Fitting a minibinder to a bacterial nucleotidyl transferase domain

A tryptophan on a loop, with a lysine next to it, marks one part of this site on a bacterial polymerase nucleotidyl transferase domain-containing protein. The rest includes a phenylalanine-rich loop, a greasy helical patch and polar strand residues. All structures here are modeled, so every effect on binding is a prediction.

The target: MATERTSSAEDELTMDEKRENVIRLAFNGDRKAFDEFVRAIREAVPRGTGVILRGSAVTGRRWKDDAAFDVDGPGTSDLDLTLVGGDEVMALFKLTGFFVPGLHSRPLSEEDPEIAPSLVPLRERLMAMVRRPVNIQGSRDAVIYLRGELMGQPYLVLIDKPDGQ

The starting binder, 84 residues long: FNKEELIEEIKELREEIAEQLQKGKEKGEMDIEEIKEKAIRFFRKYGENAPYSDYFIEQLEKIKQENAEEILENLYEYFSYLLQ

A model of the two together, with the target as the first chain:
């Protein structure tokens, strides 16, 4: 069923265009650095984990208020990662957010390092690579990111989940 | 749906829920009926575009003073999640 959306032209970007935005905005156009960033994530998460990126680097603008990427100065906008998977992935996180039985966590962040202690080294490595805050959240949900598909929040798929998971 | 209206309604509901949670902690009572009606109206209005709407409507239909803190704390975190 198609739902009429208003002022959502930014969600018409292709995944390739979103990837180019992220490379340009968060990686200063350095594709090798972007590839190394994605590889670091792949090496640190359980096999079969999907990974998506949200935030203003995806389209240049923050979804909730249209603030530009790095509006508060270079390196100030964060990268928001979501690990998508089942029991093995969700076991990495302290489930402290809302509870639609076991489906979500608050993000691992500077303020909440206890959310996913085993991922703190990954977060520190990623932040050293991109020189900005990186937050890491867990979600049990399906291949398609629900906030993106239902509410039009822009996202980029960094690592696909295998089909049938 | 209208994105700006959706975002404003989420912010208003989250703020109203926080006010009731604080009132409950300070005074031992909350105004449950108004929040219940507003939140259910939100989920019915945005239905298919608000993740987990059926689950939250079901929880809100069961709300009463004895479980209100738990349900409203959960709903507060949900609206925070939508705004992340």
């Amino acid at each position: 069923m198609a739902t009429e959306r208003t002022s959502s032209a930014e969600d018409e970007l292709t995944m390739d265009e979103k990837r180019e935005n992220v490379i340009r905005l968060a990686f200063n156009g350095d594709r090798k650095a972007f590839d190394e960033f994605v590889r670091a994530i792949r090496e640190a998460v359980p096999r079969g984990t999907g990974v998506i990126l949200r935030g203003s680097a995806v389209t240049g603008r923050r979804w909730k208020d249209d603030a530009a990427f790095d509006v508060d100065g270079p390196g100030t906008s964060d990268l928001d990662l979501t690990l998508v998977g089942g029991d093995e992935v969700m076991a990495l996180f302290k489930l402290t957010g809302f509870f639609v039985p076991g489906l979500h966590s608050r993000p691992l962040s500077e303020e909440d390092p206890e959310i996913a202690p085993s991922l703190v080294p990954l977060r520190e490595r990623l932040m050293a690579m991109v020189r900005r805050p990186v937050n890491i959240q867990g979600s049990r949900d399906a291949v398609i990111y629900l906030r993106g598909e239902l509410m039009g929040q822009p996202y980029l798929v960094l690592i696909d989940k295998p089909d049938g998971q | 749906f209208n994105k700006e209206e959706l975002i404003e309604e989420i912010k208003e509901l989250r703020e109203e829920i926080a006010e009731q949670l604080q009132k409950g902690k300070e005074k031992g009572e909350m105004d449950i009926e108004e929040i219940k009606e507003k939140a259910i109206r939100f989920f019915r209005k945005y239905g298919e575009n608000a993740p987990y709407s059926d689950y939250f409507i079901e929880q809100l239909e069961k709300i009463k003073q004895e479980n209100a803190e738990e349900i409203l704390e959960n709903l507060y975190e949900y609206f925070s999640y939508l705004l992340q």

Each variant is made from the working design, the best so far, and compared with it.

We begin with I7L. In the binder's first helix, I7 rests against the target's W63 and K64. The predicted grip neither tightens nor loosens. Leucine keeps both partners, suggesting that either shape fits, although the binder moves and its middle loop loses touch with the target's L146 and L150.

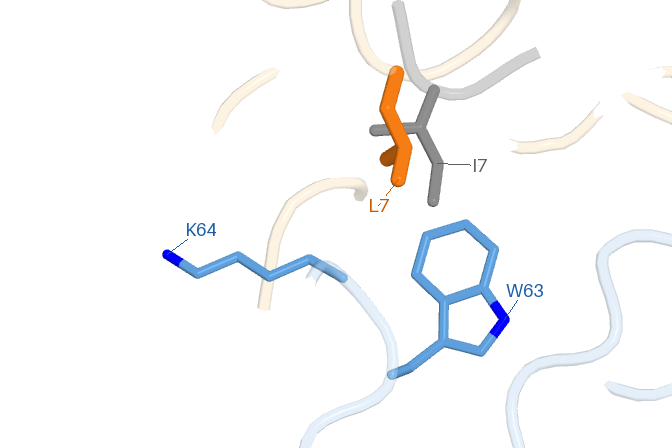
I7L beside W63 and K64, with the old side chain gray, the new one orange and target residues blue. Here and below, any dashes link polar atoms that lie close in one sampled model; the description keeps to bonds found in a majority of the models.

E4Q removes a charge from the same helix, at a residue with no lasting hold on the target. The variant is predicted to perform on par with the working design. Glutamine finds no partner either, and I7 and E4 both stay.

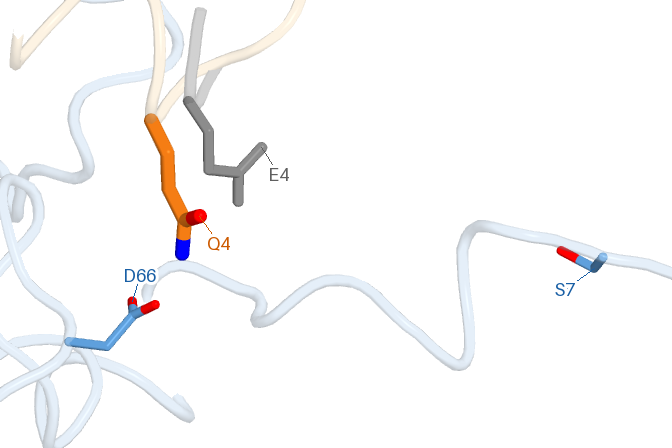
E4Q with the target's S7 and D66.

Next come F1H, P51F and L82M together. The binder's F1, P51 and L82 all touch the target's M151; P51 also meets L146 and L150, and L82's backbone hydrogen-bonds to Q153. The modeled interaction is essentially unaffected. The binder resettles: histidine lets go, phenylalanine reaches the target's L103 and I144, and methionine keeps M151 but loses Q153. Gains may offset losses, and none of the three is kept.

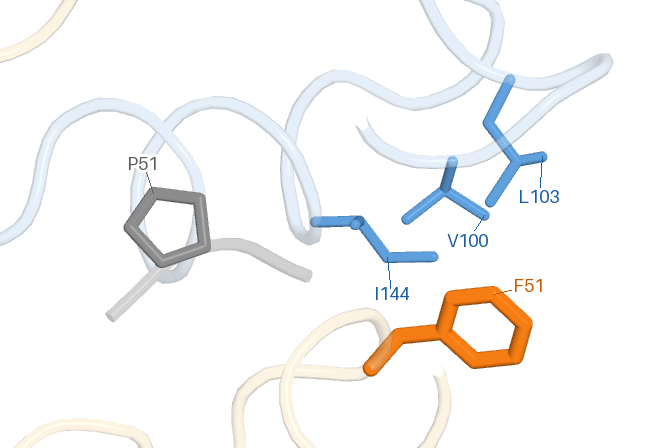
P51F with the target's V100, L103 and I144, the old binder overlaid on the new pose.

Another variant combines L6R, N49H and Y52F. The binder's L6 grazes the target's M151, N49 hydrogen-bonds to the L150 backbone, and Y52 lies among F98, V100, L103 and L146. With these mutations, predicted binding weakens sharply. No reliable placement emerges, so there are no new contacts to read, and the blame cannot be divided.

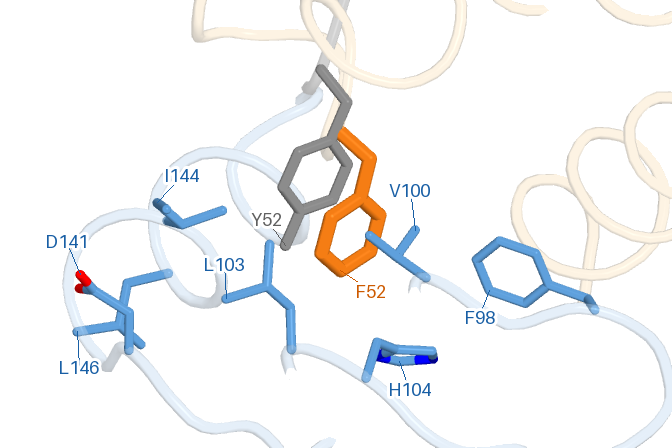
Y52F among target residues including F98, V100, L103 and L146.

I7L returns with N49D and E77L. These touch the binder's contact with W63 and K64, its hydrogen bond to L150 and, in its last helix, E77's salt bridge with the target's R106. This variant is a drop, predicted to bind far worse, and its position on the target is uncertain. Since I7L was tolerated alone, suspicion falls on burdening position 49 with a charge, losing the salt bridge, or both.

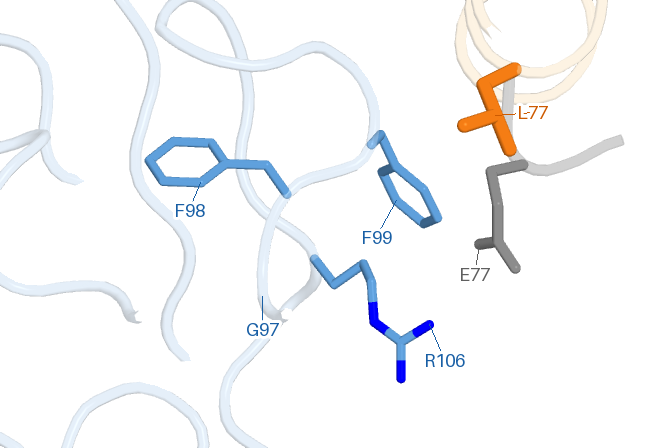
E77L near the target's F98, F99 and R106.

N2T changes a residue at the binder's start that makes no regular contact. The computed grip stays about the same. Threonine is also unengaged, while the binder slides, bringing F1 and L6 onto the target's L150 and breaking K3's hydrogen bond to W63. This end seems to have comparable ways to sit, and N2 stays.

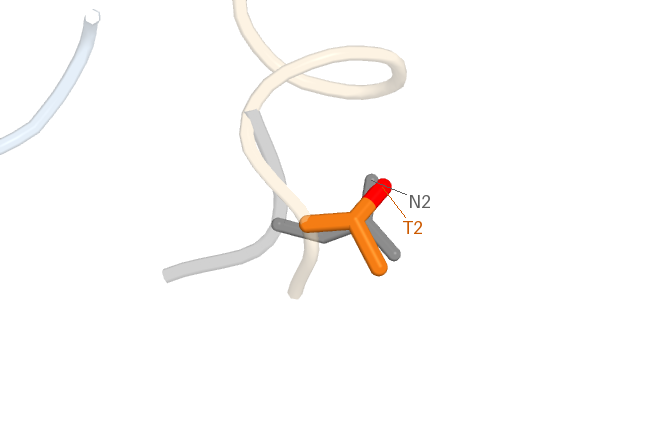
N2T, with the old binder overlaid on the new pose and no target residue close enough to draw.

Now L82M appears alone, replacing the leucine that touches the target's M151 and bonds through its backbone to Q153. It is predicted to perform far worse than the working design, with no trustworthy docking. Leucine's compact branching may help, but methionine was tolerated alongside F1H and P51F, so the effect appears to depend on context.

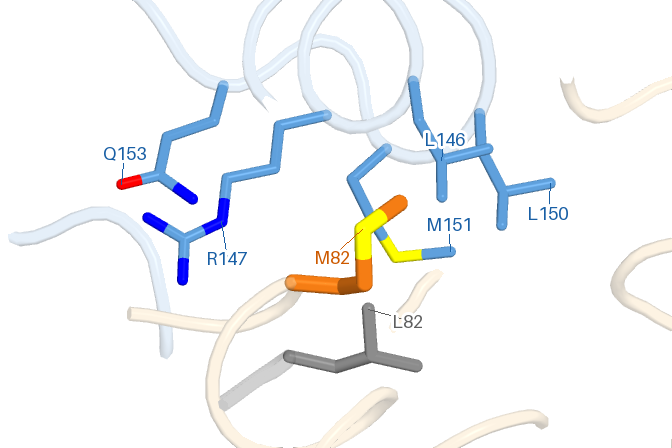
L82M with target residues including L150, M151 and Q153.

I7V, N49K and Y81W follow as a set. The binder's I7 meets W63 and K64, N49 bonds to L150, and Y81 lies against the target's F98, H104 and R147, hydrogen-bonding to the last. The predicted interaction benefits, and all three enter the working design. Valine keeps the same partners and lysine just brushes M151. Tryptophan contacts the target's F99, H104, Q137 and L150 and hydrogen-bonds to Q137. A broad ring with a hydrogen-bond donor plausibly suits this mixed surface, though no mutation can be credited individually.

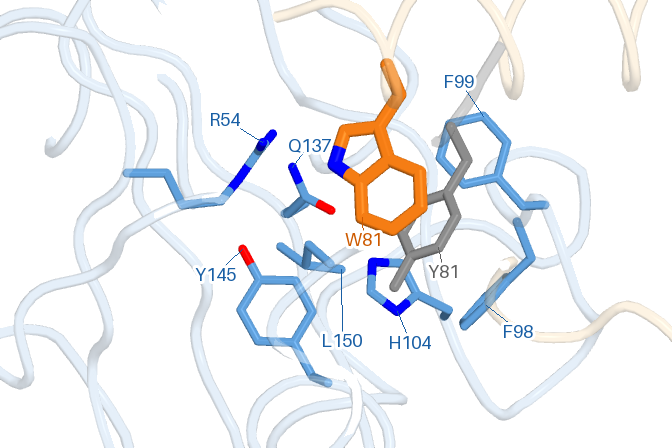
Y81W with target residues including F99, H104, Q137 and L150.

Q84S shortens the binder's last residue, which now hydrogen-bonds to the target's R54. With Q84S, predicted binding improves, and serine is carried forward. It bonds to R54 through both side chain and backbone, while the binder's E77 settles against R106. A short polar side chain probably lets the chain's end draw closer to the arginine.

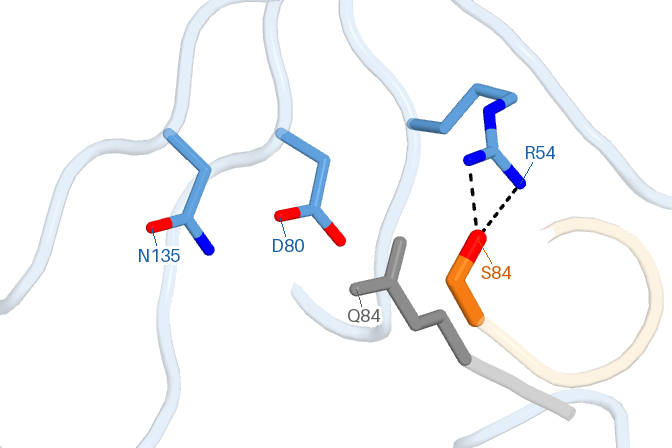
Q84S with the target's R54, D80 and N135.

K11E reverses a charge in the binder's first helix, where K11 has no consistent partner. It is one to drop, with far worse predicted binding. Glutamate only skims the target's K64, the binder's R14 comes near that same positive charge, and E77 loses contact with F99. Repulsion may contribute, but the contacts hardly explain so large a loss.

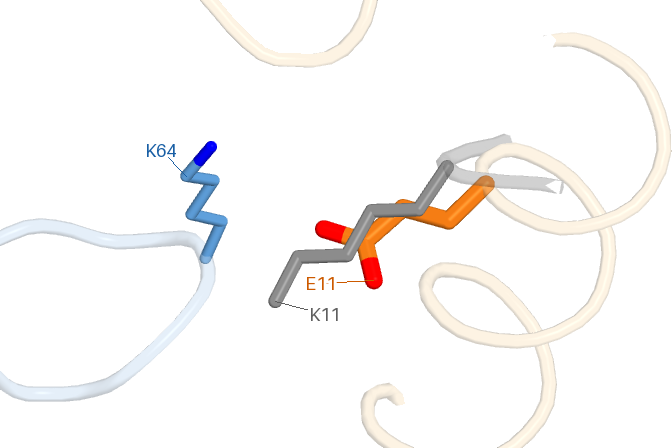
K11E beside the target's K64.

E77R reverses the charge of a binder residue lying against the target's F99 and R106. The modeled grip loosens. Arginine keeps both contacts and forms a salt bridge with the target's D112, but it puts a positive charge beside R106, and the binder's S84 loses its backbone bond to R54. The new bridge apparently cannot cover those costs.

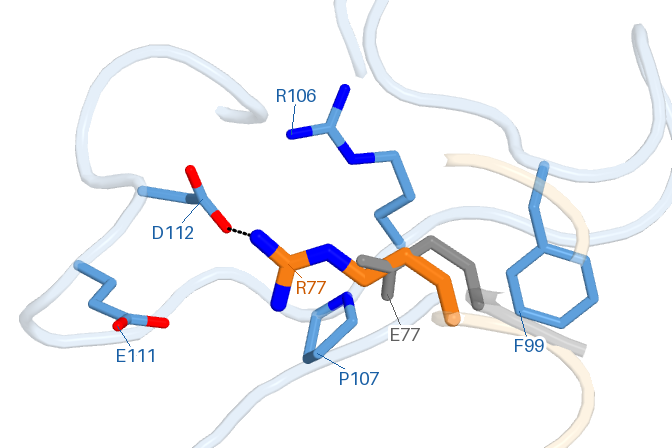
E77R with target residues including F99, R106 and D112.

E48D shortens a residue in the binder's middle loop that normally stays clear of the target. The variant is predicted to perform worse than the working design. Aspartate brushes the target's L150, while contacts with K64, P101 and F99 fade elsewhere. An altered loop shape could be responsible, though that is a guess.

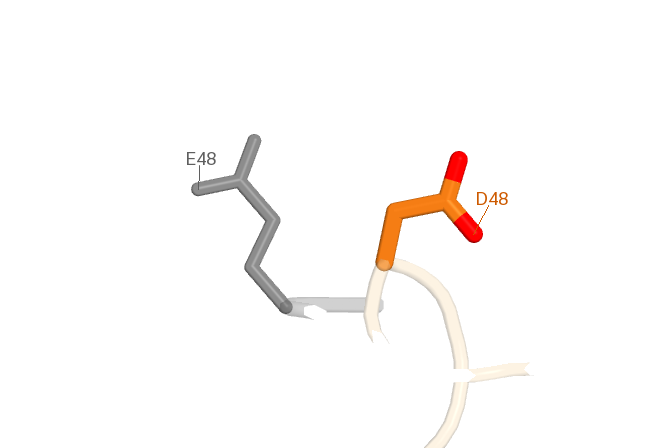
E48D, with the old binder overlaid on the new pose and no target residue within drawing range.

F1M comes paired with V7I, which restores the original isoleucine. The binder's F1 currently lies against the target's L150 and M151, and V7 against W63 and K64. The computed interaction benefits, and both join the working design. Methionine touches its neighbors only lightly, isoleucine keeps valine's partners, and the binder's W81 loses its contacts with R147. Isoleucine might fill its space better, but the contacts do not account for the gain or separate the two mutations.

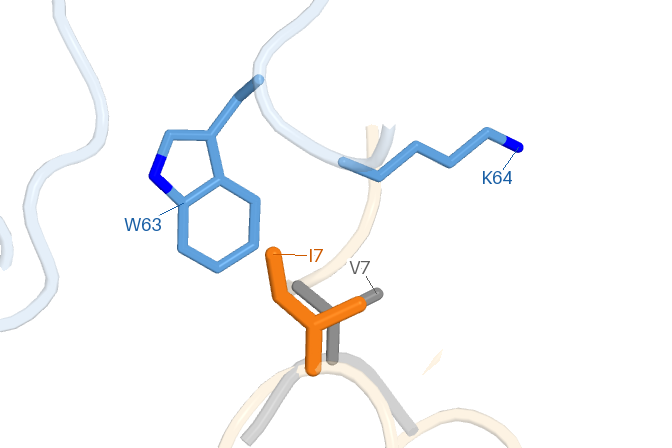
V7I against the target's W63 and K64.

I7L, Y55E and L82A change three regions of the binder: I7 by W63 and K64, Y55 against the target's V100 and P101, and L82 by M151 and Q153. With this set, predicted binding weakens greatly. Leucine and alanine retain their partners, but glutamate leaves V100 and P101 and only grazes L103, and S84's backbone bond to R54 goes. Trading a ring for a charge on a greasy patch is a likely cost, as is shrinking position 82, though neither is isolated.

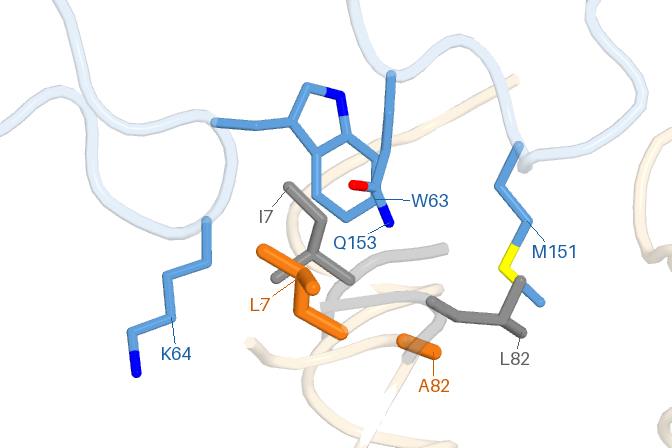
L82A and I7L with the target's W63, K64, M151 and Q153.

E48D reappears with Y52R and S84N. The binder's E48 is unengaged, Y52 now nestles among the target's V100, L103, H104 and I144 with a hydrogen bond to H104, and S84 holds R54. This too is a drop, predicted to bind far worse. The binder moves, aspartate skims L150, arginine retains only V100, and asparagine keeps just the backbone bond to R54. Arginine probably suits the hydrophobic hollow poorly, but E48D is already costly alone.

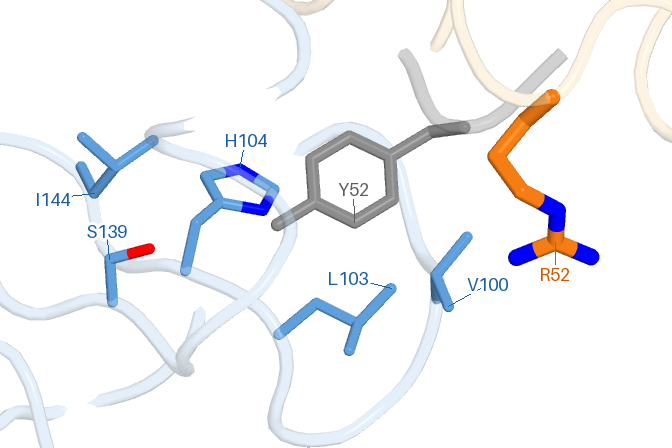
Y52R with target residues including V100, L103, H104 and I144.

Y78V replaces a ring in the binder's last helix that leans on the target's F99. The predicted grip loosens greatly. Valine makes no lasting contact, and the binder's L83 loses K64. The smaller side chain likely cannot reach the phenylalanine, so tyrosine stays.

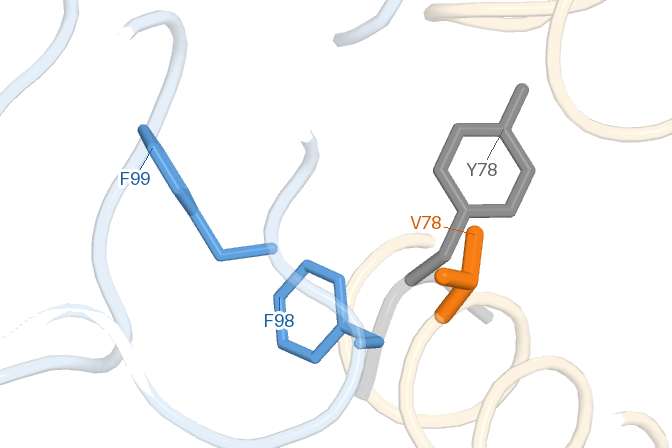
Y78V with the target's F98 and F99.

The best design overall carries F1M, N49K, Y81W and Q84S. Its interface is modeled with confidence, and it is predicted to bind far better than the start.

The final sequence: MNKEELIEEIKELREEIAEQLQKGKEKGEMDIEEIKEKAIRFFRKYGEKAPYSDYFIEQLEKIKQENAEEILENLYEYFSWLLS

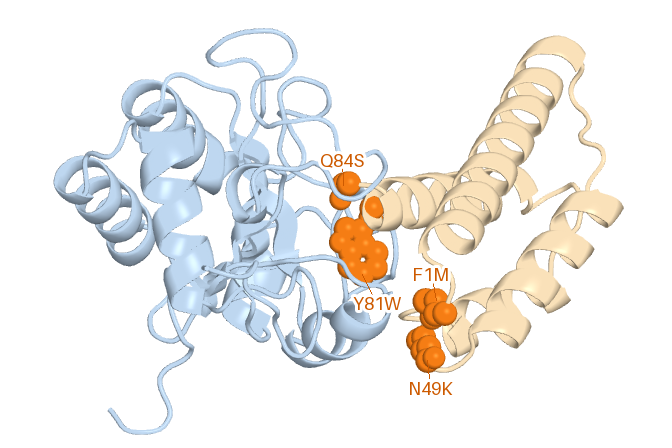
The final complex, with the target pale blue, the binder pale orange and side chains that differ from the start as orange spheres.

The predictions favor aromatic rings along the target's F99 to H104 loop: the binder's Y78 against F99, Y52 in the hollow by V100, L103 and H104, Y55 and F56 over V100, and W81 reaching from F99 to Q137. Y78 has the most direct evidence, since Y52, Y55 and W81 were changed only in groups and F56 never was. The models also favor a branched hydrophobic residue at binder position 7 against W63 and K64, leucine at 82 against M151, glutamate at 77 near R106, and a small polar serine at 84 for R54.

They argue against shrinking Y78, putting a positive charge beside R106 and, less directly, swapping the rings at 52 or 55 for charged side chains. They also favor keeping the binder's K11 and E48, whose replacement is costly even though neither holds the target directly.